A helix lying beside a β-strand poses a mixed chemical problem. A binder has to cover small hydrophobic side chains, accommodate the charged ones next to them, and find hydrogen-bond partners for any backbone it buries. Here the site belongs to an Asp23/Gls24 family envelope stress response protein from Microbacterium sp., and the binder is a nanobody.

Target: MSDLEPLARRVDDALRAVDGVVDVYAARPLAARVLRTTLDADAPLSAVTENTDGLTVEVSIGVTDASPSVDTARRAAIAVGEALGGTPASLTVRVSRVVRDAGAVGAGGVA

Starting nanobody: EVQLLESGGGLVQAGDSLRLSCAASGRTISTYDVGWFRQAPGKEREFVAAIASDNGKTYYADSVKGRFTISRDNAKNTVYLQMNSLKPEDTAIYYCAAMLYTASGNTITFQIHLYWGQGTQVTVSS

Predicted starting complex, target first:
């Protein structure tokens, strides 16, 4: 329980590399996040906890509207699963923001 | 509850092809996202390929893109991994795994690595 912070950082890094994920947000309540941010600027945004059946992982992401949010979440789940090294997990993906992909749509019209 | 059984592994030479099968029983494979993973001795299990339940979209690790193809045959309740141009670094135990998701509002919950097969050994000699 005490040493899951490096794993949560791996999860954050994996999420940032997923096509269609534009941001990663803090997954846990604001009070706990504020305390951690004040004391440790490098604290992970995603939450990883250990239980008897495996890991519980909570993530909050912003995604583009260029793909269905479920497809982007599936790509995120694949990336998180790899970061977890095959450990069974319940992964909750909250799509907290959907951002219009104006650059992709507008740029396509210019060419 | 789904039960998965891998087959098709073996010893082959570099450049050869193999086709792995992941046969499902108990439930219809088409209701799950199905993925192939591999684990070489002394390494962590890594993602290889997956096929989505809802639209059949496929996903590949960069190391296998262009060489491996995942497919699903719903009539046979089986997912395949066609592996072409095999390299010694492809040597591993290959596992298939199922993932289930549910969606409610803006939240999507995945049960990652929910069911695993027993694995099938692929050995690629130079």
């Amino acid at each position: 329980m005490s040493d899951l912070e490096p794993l949560a950082r791996r999860v954050d890094d994996a999420l940032r590399a997923v096509d269609g994920v534009v941001d990663v947000y803090a997954a846990r309540p604001l009070a706990a996040r504020v305390l951690r941010t004040t004391l440790d600027a490098d604290a992970p945004l995603s939450a990883v906890t250990e239980n008897t059946d495996g890991l519980t992982v909570e993530v909050s992401i912003g995604v583009t509207d260029a793909s269905p949010s479920v497809d982007t979440a599936r790509r995120a789940a694949i990336a998180v699963g790899e970061a977890l090294g095959g450990t069974p997990a319940s992964l909750t993906v909250r799509v907290s923001r959907v951002v219009r992909d104006a650059g992709a749509v507008g740029a396509g019209g210019v060419a | 509850e789904v039960q998965l059984l891998e087959s098709g592994g073996g010893l082959v030479q570099a450049g050869d092809s193999l086709r792995l099968s992941c046969a499902a029983s108990g439930r219809t494979i088409s209701t799950y996202d199905v993925g192939w993973f591999r684990q070489a001795p002394g390494k962590e299990r890594e993602f290889v390929a997956a096929i989505a339940s809802d639209n059949g979209k496929t996903y590949y690790a960069d190391s296998v893109k262009g060489r491996f193809t995942i497919s699903r045959d719903n009539a046979k309740n089986t997912v395949y991994l066609q592996m072409n141009s095999l390299k010694p670094e492809d040597t591993a135990i290959y596992y298939c795994a199922a993932m289930l998701y549910t969606a409610s509002g803006n939240t999507i919950t995945f049960q990652i690595h929910l069911y695993w097969g027993q694995g099938t050994q692929v050995t690629v000699s130079s």

All structures and effects on binding described here come from computation rather than experiment. Numbering is sequential along each chain, not by an antibody scheme. Every mutation is in the nanobody, and each variant is compared with its parent, the best design so far.

## Variant 1: N106D, L114Y

In CDR3, N106 hydrogen-bonds to the backbone of target V95, while L114 has no lasting contact. Predicted affinity increases, and this variant becomes the parent.

D106 lets go, but Y114 packs against target G81, A89 and L91, pairs with the A89 backbone, and hydrogen-bonds through its hydroxyl to the backbone of A77 and G81. The pose shifts, moving binder I108's backbone pairing from target V93 to V95. The tyrosine plausibly anchors this new register, though neither mutation is tested alone.

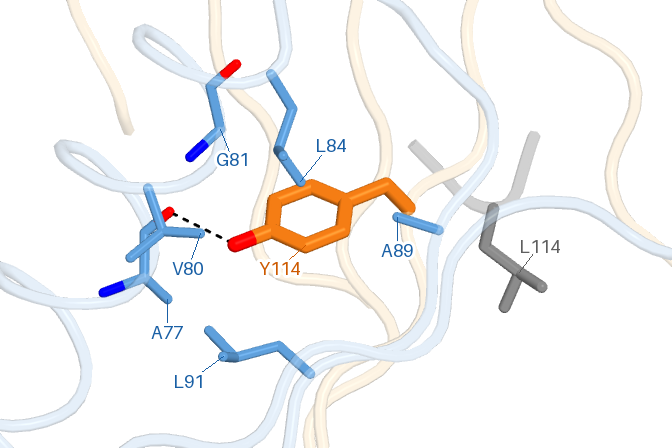
L114Y near target A77, G81, A89 and L91, with the old side chain gray, the new one orange and target residues blue. These views use one predicted model apiece and draw its polar contacts as dashes; the text counts only contacts that most of the models share.

## Variant 2: A50P, D54G, Y101L

In CDR2, A50 grazes target I78 and D54 forms a salt bridge with target R74, which CDR3's Y101 also touches. Predicted binding is much weaker.

The pose shifts and that bridge disappears, although L101 contacts target R74 and A77. Proline and glycine may disturb the shape of CDR2, but the three effects cannot be separated.

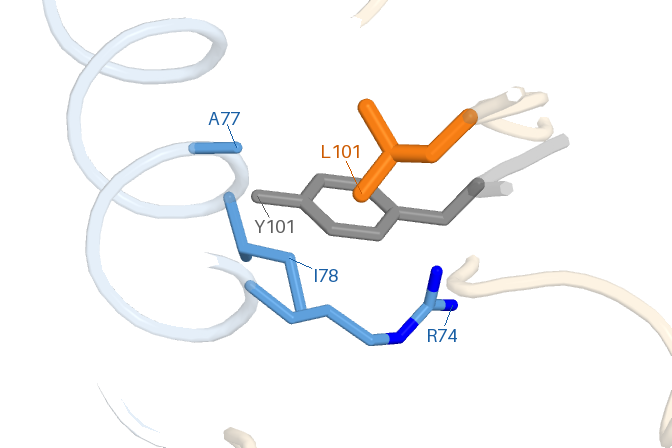
Y101L near target R74, A77 and I78, with the old binder laid onto the new pose.

## Variant 3: A50N, Y101A, I108L

A50 skims target I78, Y101 leans on target R74, and I108 pairs with the backbone of target V95. This variant is a far poorer predicted binder.

N50 and L108 pack against target I78 and V95 respectively, but A101 makes no stable contact and binder Y59 leaves I78. Uncovering R74 or burying a polar asparagine could be responsible.

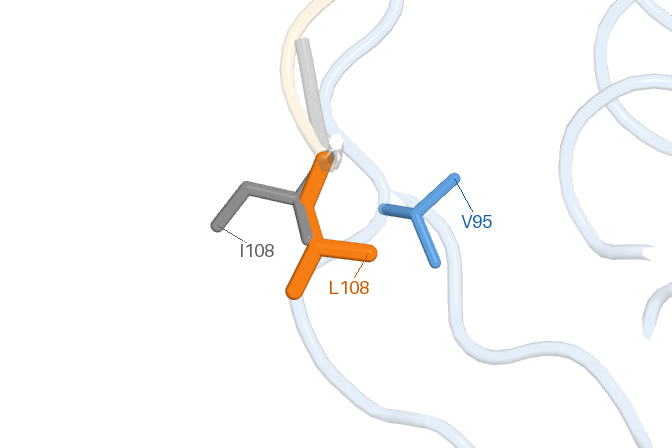
I108L beside target V95.

## Variant 4: H113V, Y114L

H113 in CDR3 rests on target S90, and Y114 spans the target's helix and strand. The modelled interaction gets much weaker.

V113 only brushes the target. L114 keeps the backbone pairing with target A89 but loses the tyrosine's packing and hydroxyl bonds, a likely cost, though H113V may contribute.

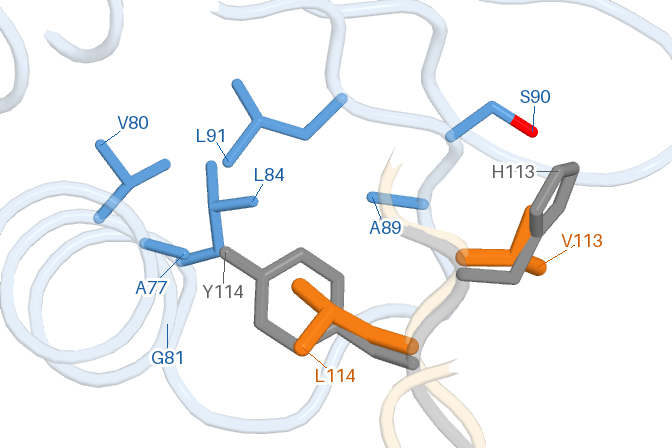
Y114L and H113V near target A77, G81, A89, S90 and L91.

## Variant 5: F110L

F110 in CDR3 lies against target V70, A73 and V95 and pairs with the V93 backbone. Predicted affinity decreases sharply.

The nanobody can no longer be placed reliably. Leucine is hydrophobic too, so the ring's reach and flat shape probably matter.

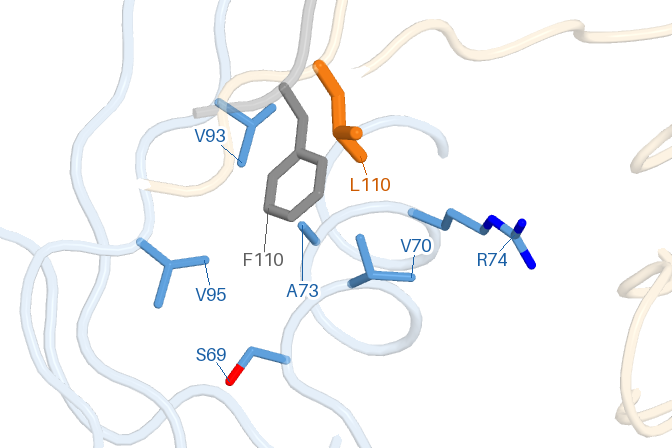
F110L with target V70, A73, V93 and V95.

## Variant 6: I108T, Y114L

I108 holds target V95 through its backbone, while Y114 engages target A77, G81, A89 and L91. The result is a much poorer predicted binder.

Both backbone pairings survive, but the tyrosine's side-chain contacts vanish, as in variant 4. This points to the shared Y114L.

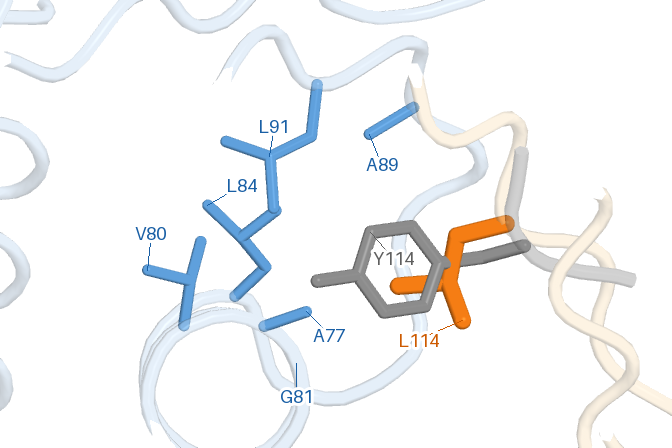
Y114L near target A77, G81, A89 and L91.

## Variant 7: D33N

D33 in CDR1 sits against target R74 and forms a salt bridge with it. With the amide, predicted binding is far weaker.

N33 hardly reaches the arginine. Since asparagine is about the size of aspartate, the missing charge is the likely cause.

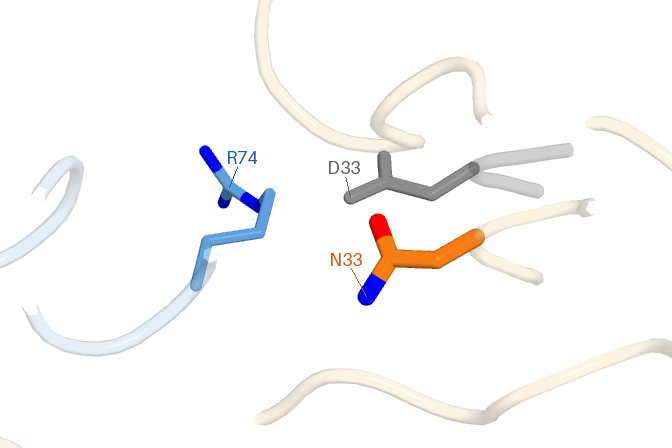
D33N beside target R74.

## Variant 8: F110M

The F110 ring covers V70 and A73 on the target's helix and V95 on its strand. The modelled interaction gets far weaker.

M110 retains the helix contacts and backbone pairing but loses target V95, and binder Y114 loses its hydrogen bond to target G81. A flexible chain seems unable to fill this space as the ring does.

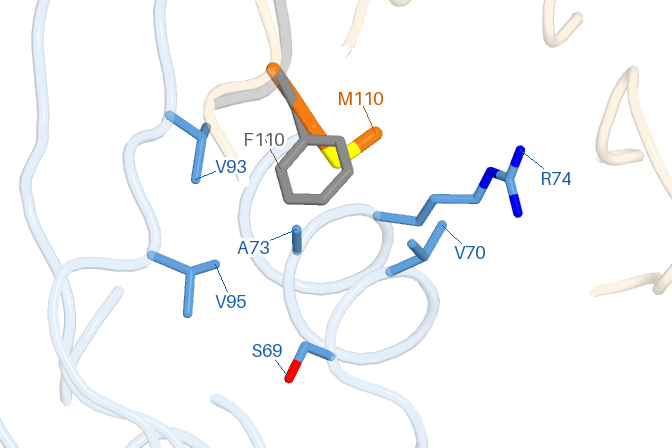
F110M with target V70, A73, V93 and V95.

## Variant 9: I108T

I108's only steady contact is its backbone pairing with target V95. Predicted affinity increases, and T108 is carried forward.

The pairing persists, and binder Y101 gains contact with target A77. Threonine may suit an exposed strand position, being β-branched yet polar, though the contacts do not clearly explain the gain. The result further implicates Y114L in variant 6.

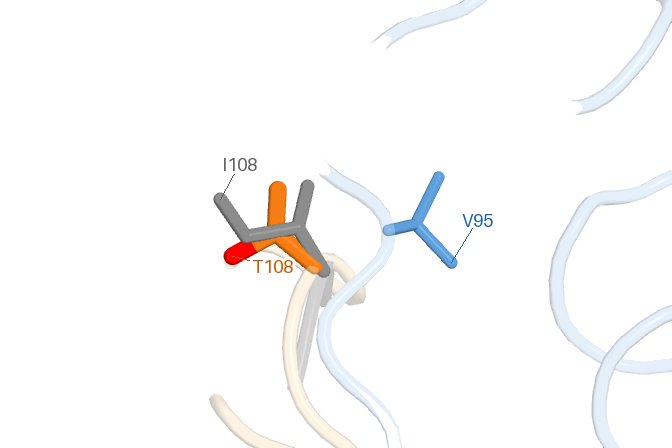
I108T beside target V95.

## Variant 10: K57R, T109M

K57 in CDR2 forms a salt bridge with target D71 but lies near the like charge of target R75. T109 in CDR3 skims target T92, V93 and R94. Predicted binding is essentially unchanged, so the parent stays.

R57 keeps the bridge and avoids R75, while M109 packs against R94. These apparently useful changes bring no net benefit.

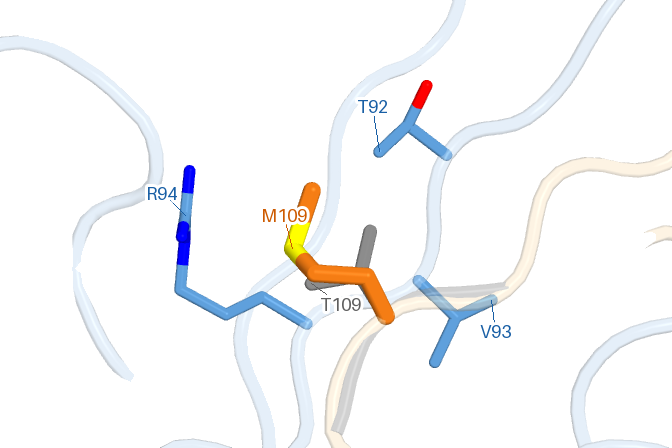
T109M near target T92, V93 and R94.

## Variant 11: D33E, T109S

D33 packs and pairs its charge with target R74, while T109 lightly touches the target strand. Predicted affinity decreases greatly.

E33 keeps the salt bridge without the packing, binder A52 leaves R74, and binder K57 loses target D71. S109 behaves much like threonine, so the longer acid probably disturbs the fit, though it is not tested alone.

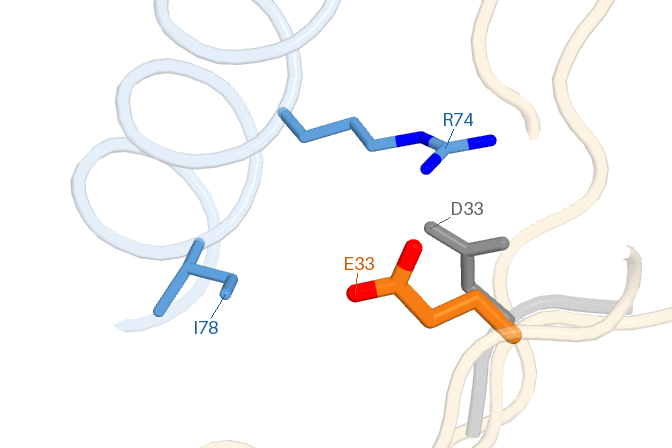
D33E near target R74 and I78.

## Variant 12: D33N, Y101K, Y114W

D33 and Y101 both hold target R74, Y101 also touches target A77, and Y114 links helix to strand. Together the mutations give a far poorer predicted binder.

No reliable pose emerges. D33N is already costly alone, while lysine may repel R74 and tryptophan may be too bulky for the tyrosine's place.

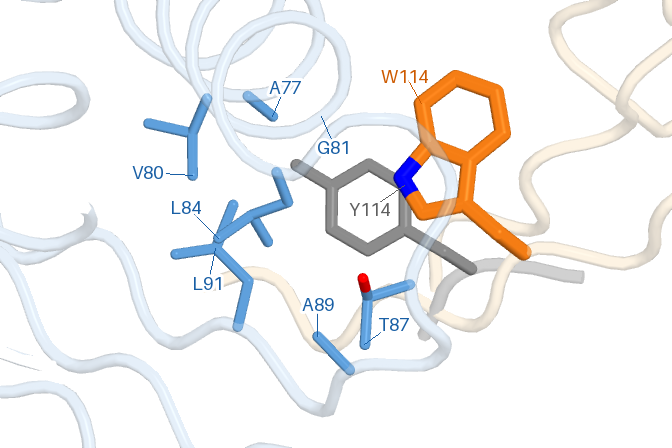
Y114W with target A77, G81, A89 and L91.

## Variant 13: D54Q, Y101I, Q111Y

D54 forms a salt bridge with target R74. Y101 contacts target R74 and A77 and bonds to the R74 backbone, and CDR3's Q111 hydrogen-bonds to target T92. The modelled interaction gets stronger, and all three mutations enter the parent.

Q54 has no persistent contact, I101 rests on R74, Y111 packs against T92, and binder M99 gains target A77 and I78. Added nonpolar packing may outweigh the lost polar bonds, but no single mutation can be credited. Evidently neither the D54 bridge nor the Y101 ring is indispensable.

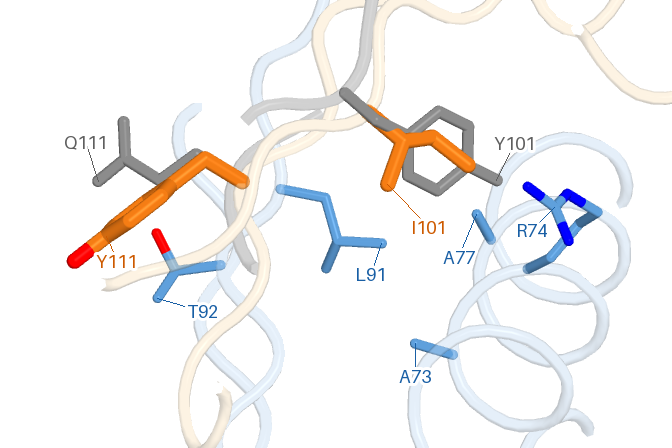
Y101I and Q111Y near target R74, A77 and T92.

## Variant 14: I112V, Y114D

I112 in CDR3 packs against target A77 and L91 and pairs with the L91 backbone, while Y114 covers both residues plus target G81 and A89. Predicted binding is much weaker.

The model finds no dependable placement. A charge in this largely nonpolar spot is a likely penalty, and valine may leave a gap.

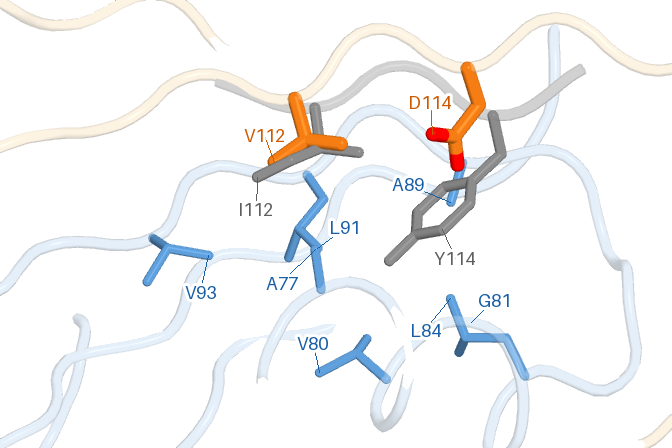
Y114D and I112V with target A77, G81, A89 and L91.

## Variant 15: Y114N

Y114 packs between the target's helix and strand, bonding to the backbone of both. Predicted affinity decreases steeply.

Again the pose is uncertain. Even a neutral polar residue cannot stand in, presumably because it lacks tyrosine's packing surface and reach.

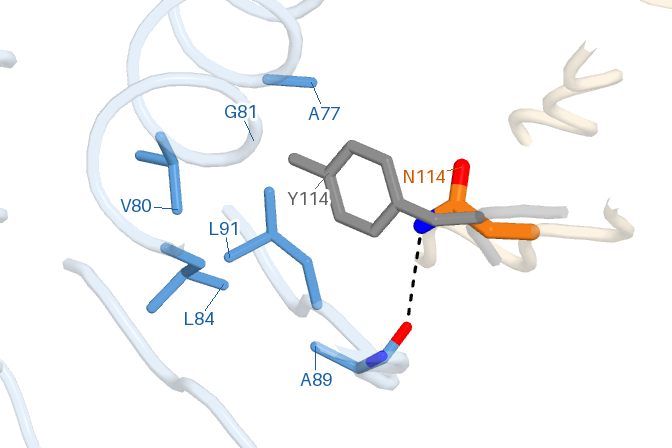
Y114N with target A77, G81, A89 and L91.

## Variant 16: S53N

S53 in CDR2 makes only glancing contact with target R74. The modelled interaction stays about the same, and the parent is kept.

N53 is equally peripheral, which probably explains the tolerance.

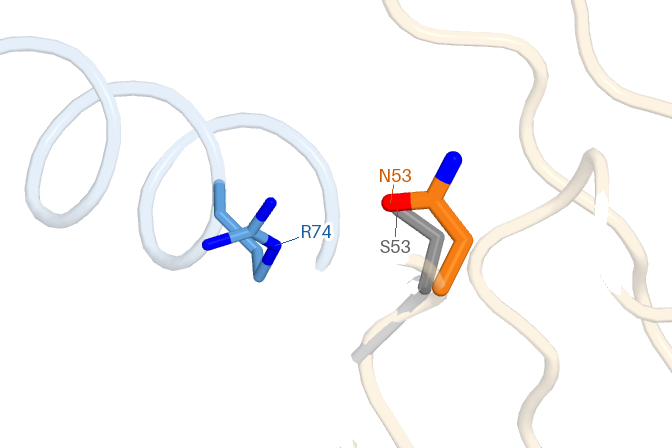
S53N beside target R74.

## What the target favors

The best design is variant 13, a far better predicted binder than the start, with a confidently modelled interface. It carries D54Q, Y101I, N106D, I108T, Q111Y and L114Y.

Final nanobody: EVQLLESGGGLVQAGDSLRLSCAASGRTISTYDVGWFRQAPGKEREFVAAIASQNGKTYYADSVKGRFTISRDNAKNTVYLQMNSLKPEDTAIYYCAAMLITASGDTTTFYIHYYWGQGTQVTVSS

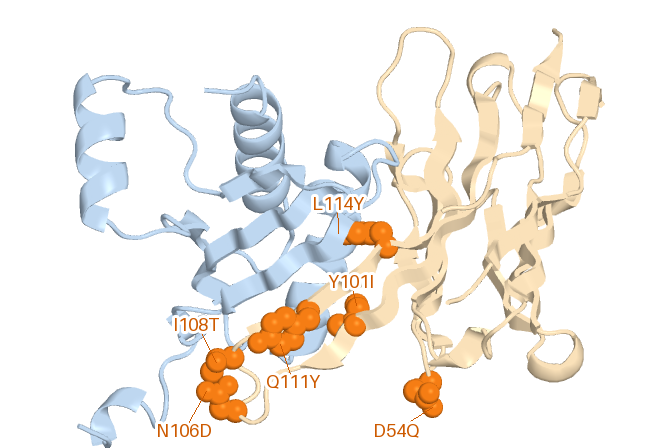
The final complex, with the target pale blue, the binder pale orange and side chains that differ from the start as orange spheres.

The predictions favor a CDR3 that extends the target's sheet, with binder positions 108, 110, 112 and 114 pairing with the backbone of target V95, V93, L91 and A89. Threonine suits 108, while phenylalanine at 110, isoleucine at 112 and tyrosine at 114 join the strand to the helix.

Around target R74, they favor a short acid at binder position 33, with packing from A52, Y59 and I101. Binder M99 and F47 cover target I78, and Y111 lies on target T92. Binder positions 53, 57 and 109 appear more forgiving.

The changes to avoid, according to the predictions, are neutralizing D33 (and probably lengthening it), replacing the F110 ring with a nonaromatic chain, and exchanging Y114 for a smaller residue. Tryptophan at 114 and substitutions at 50 remain suspect, but appear only alongside other mutations.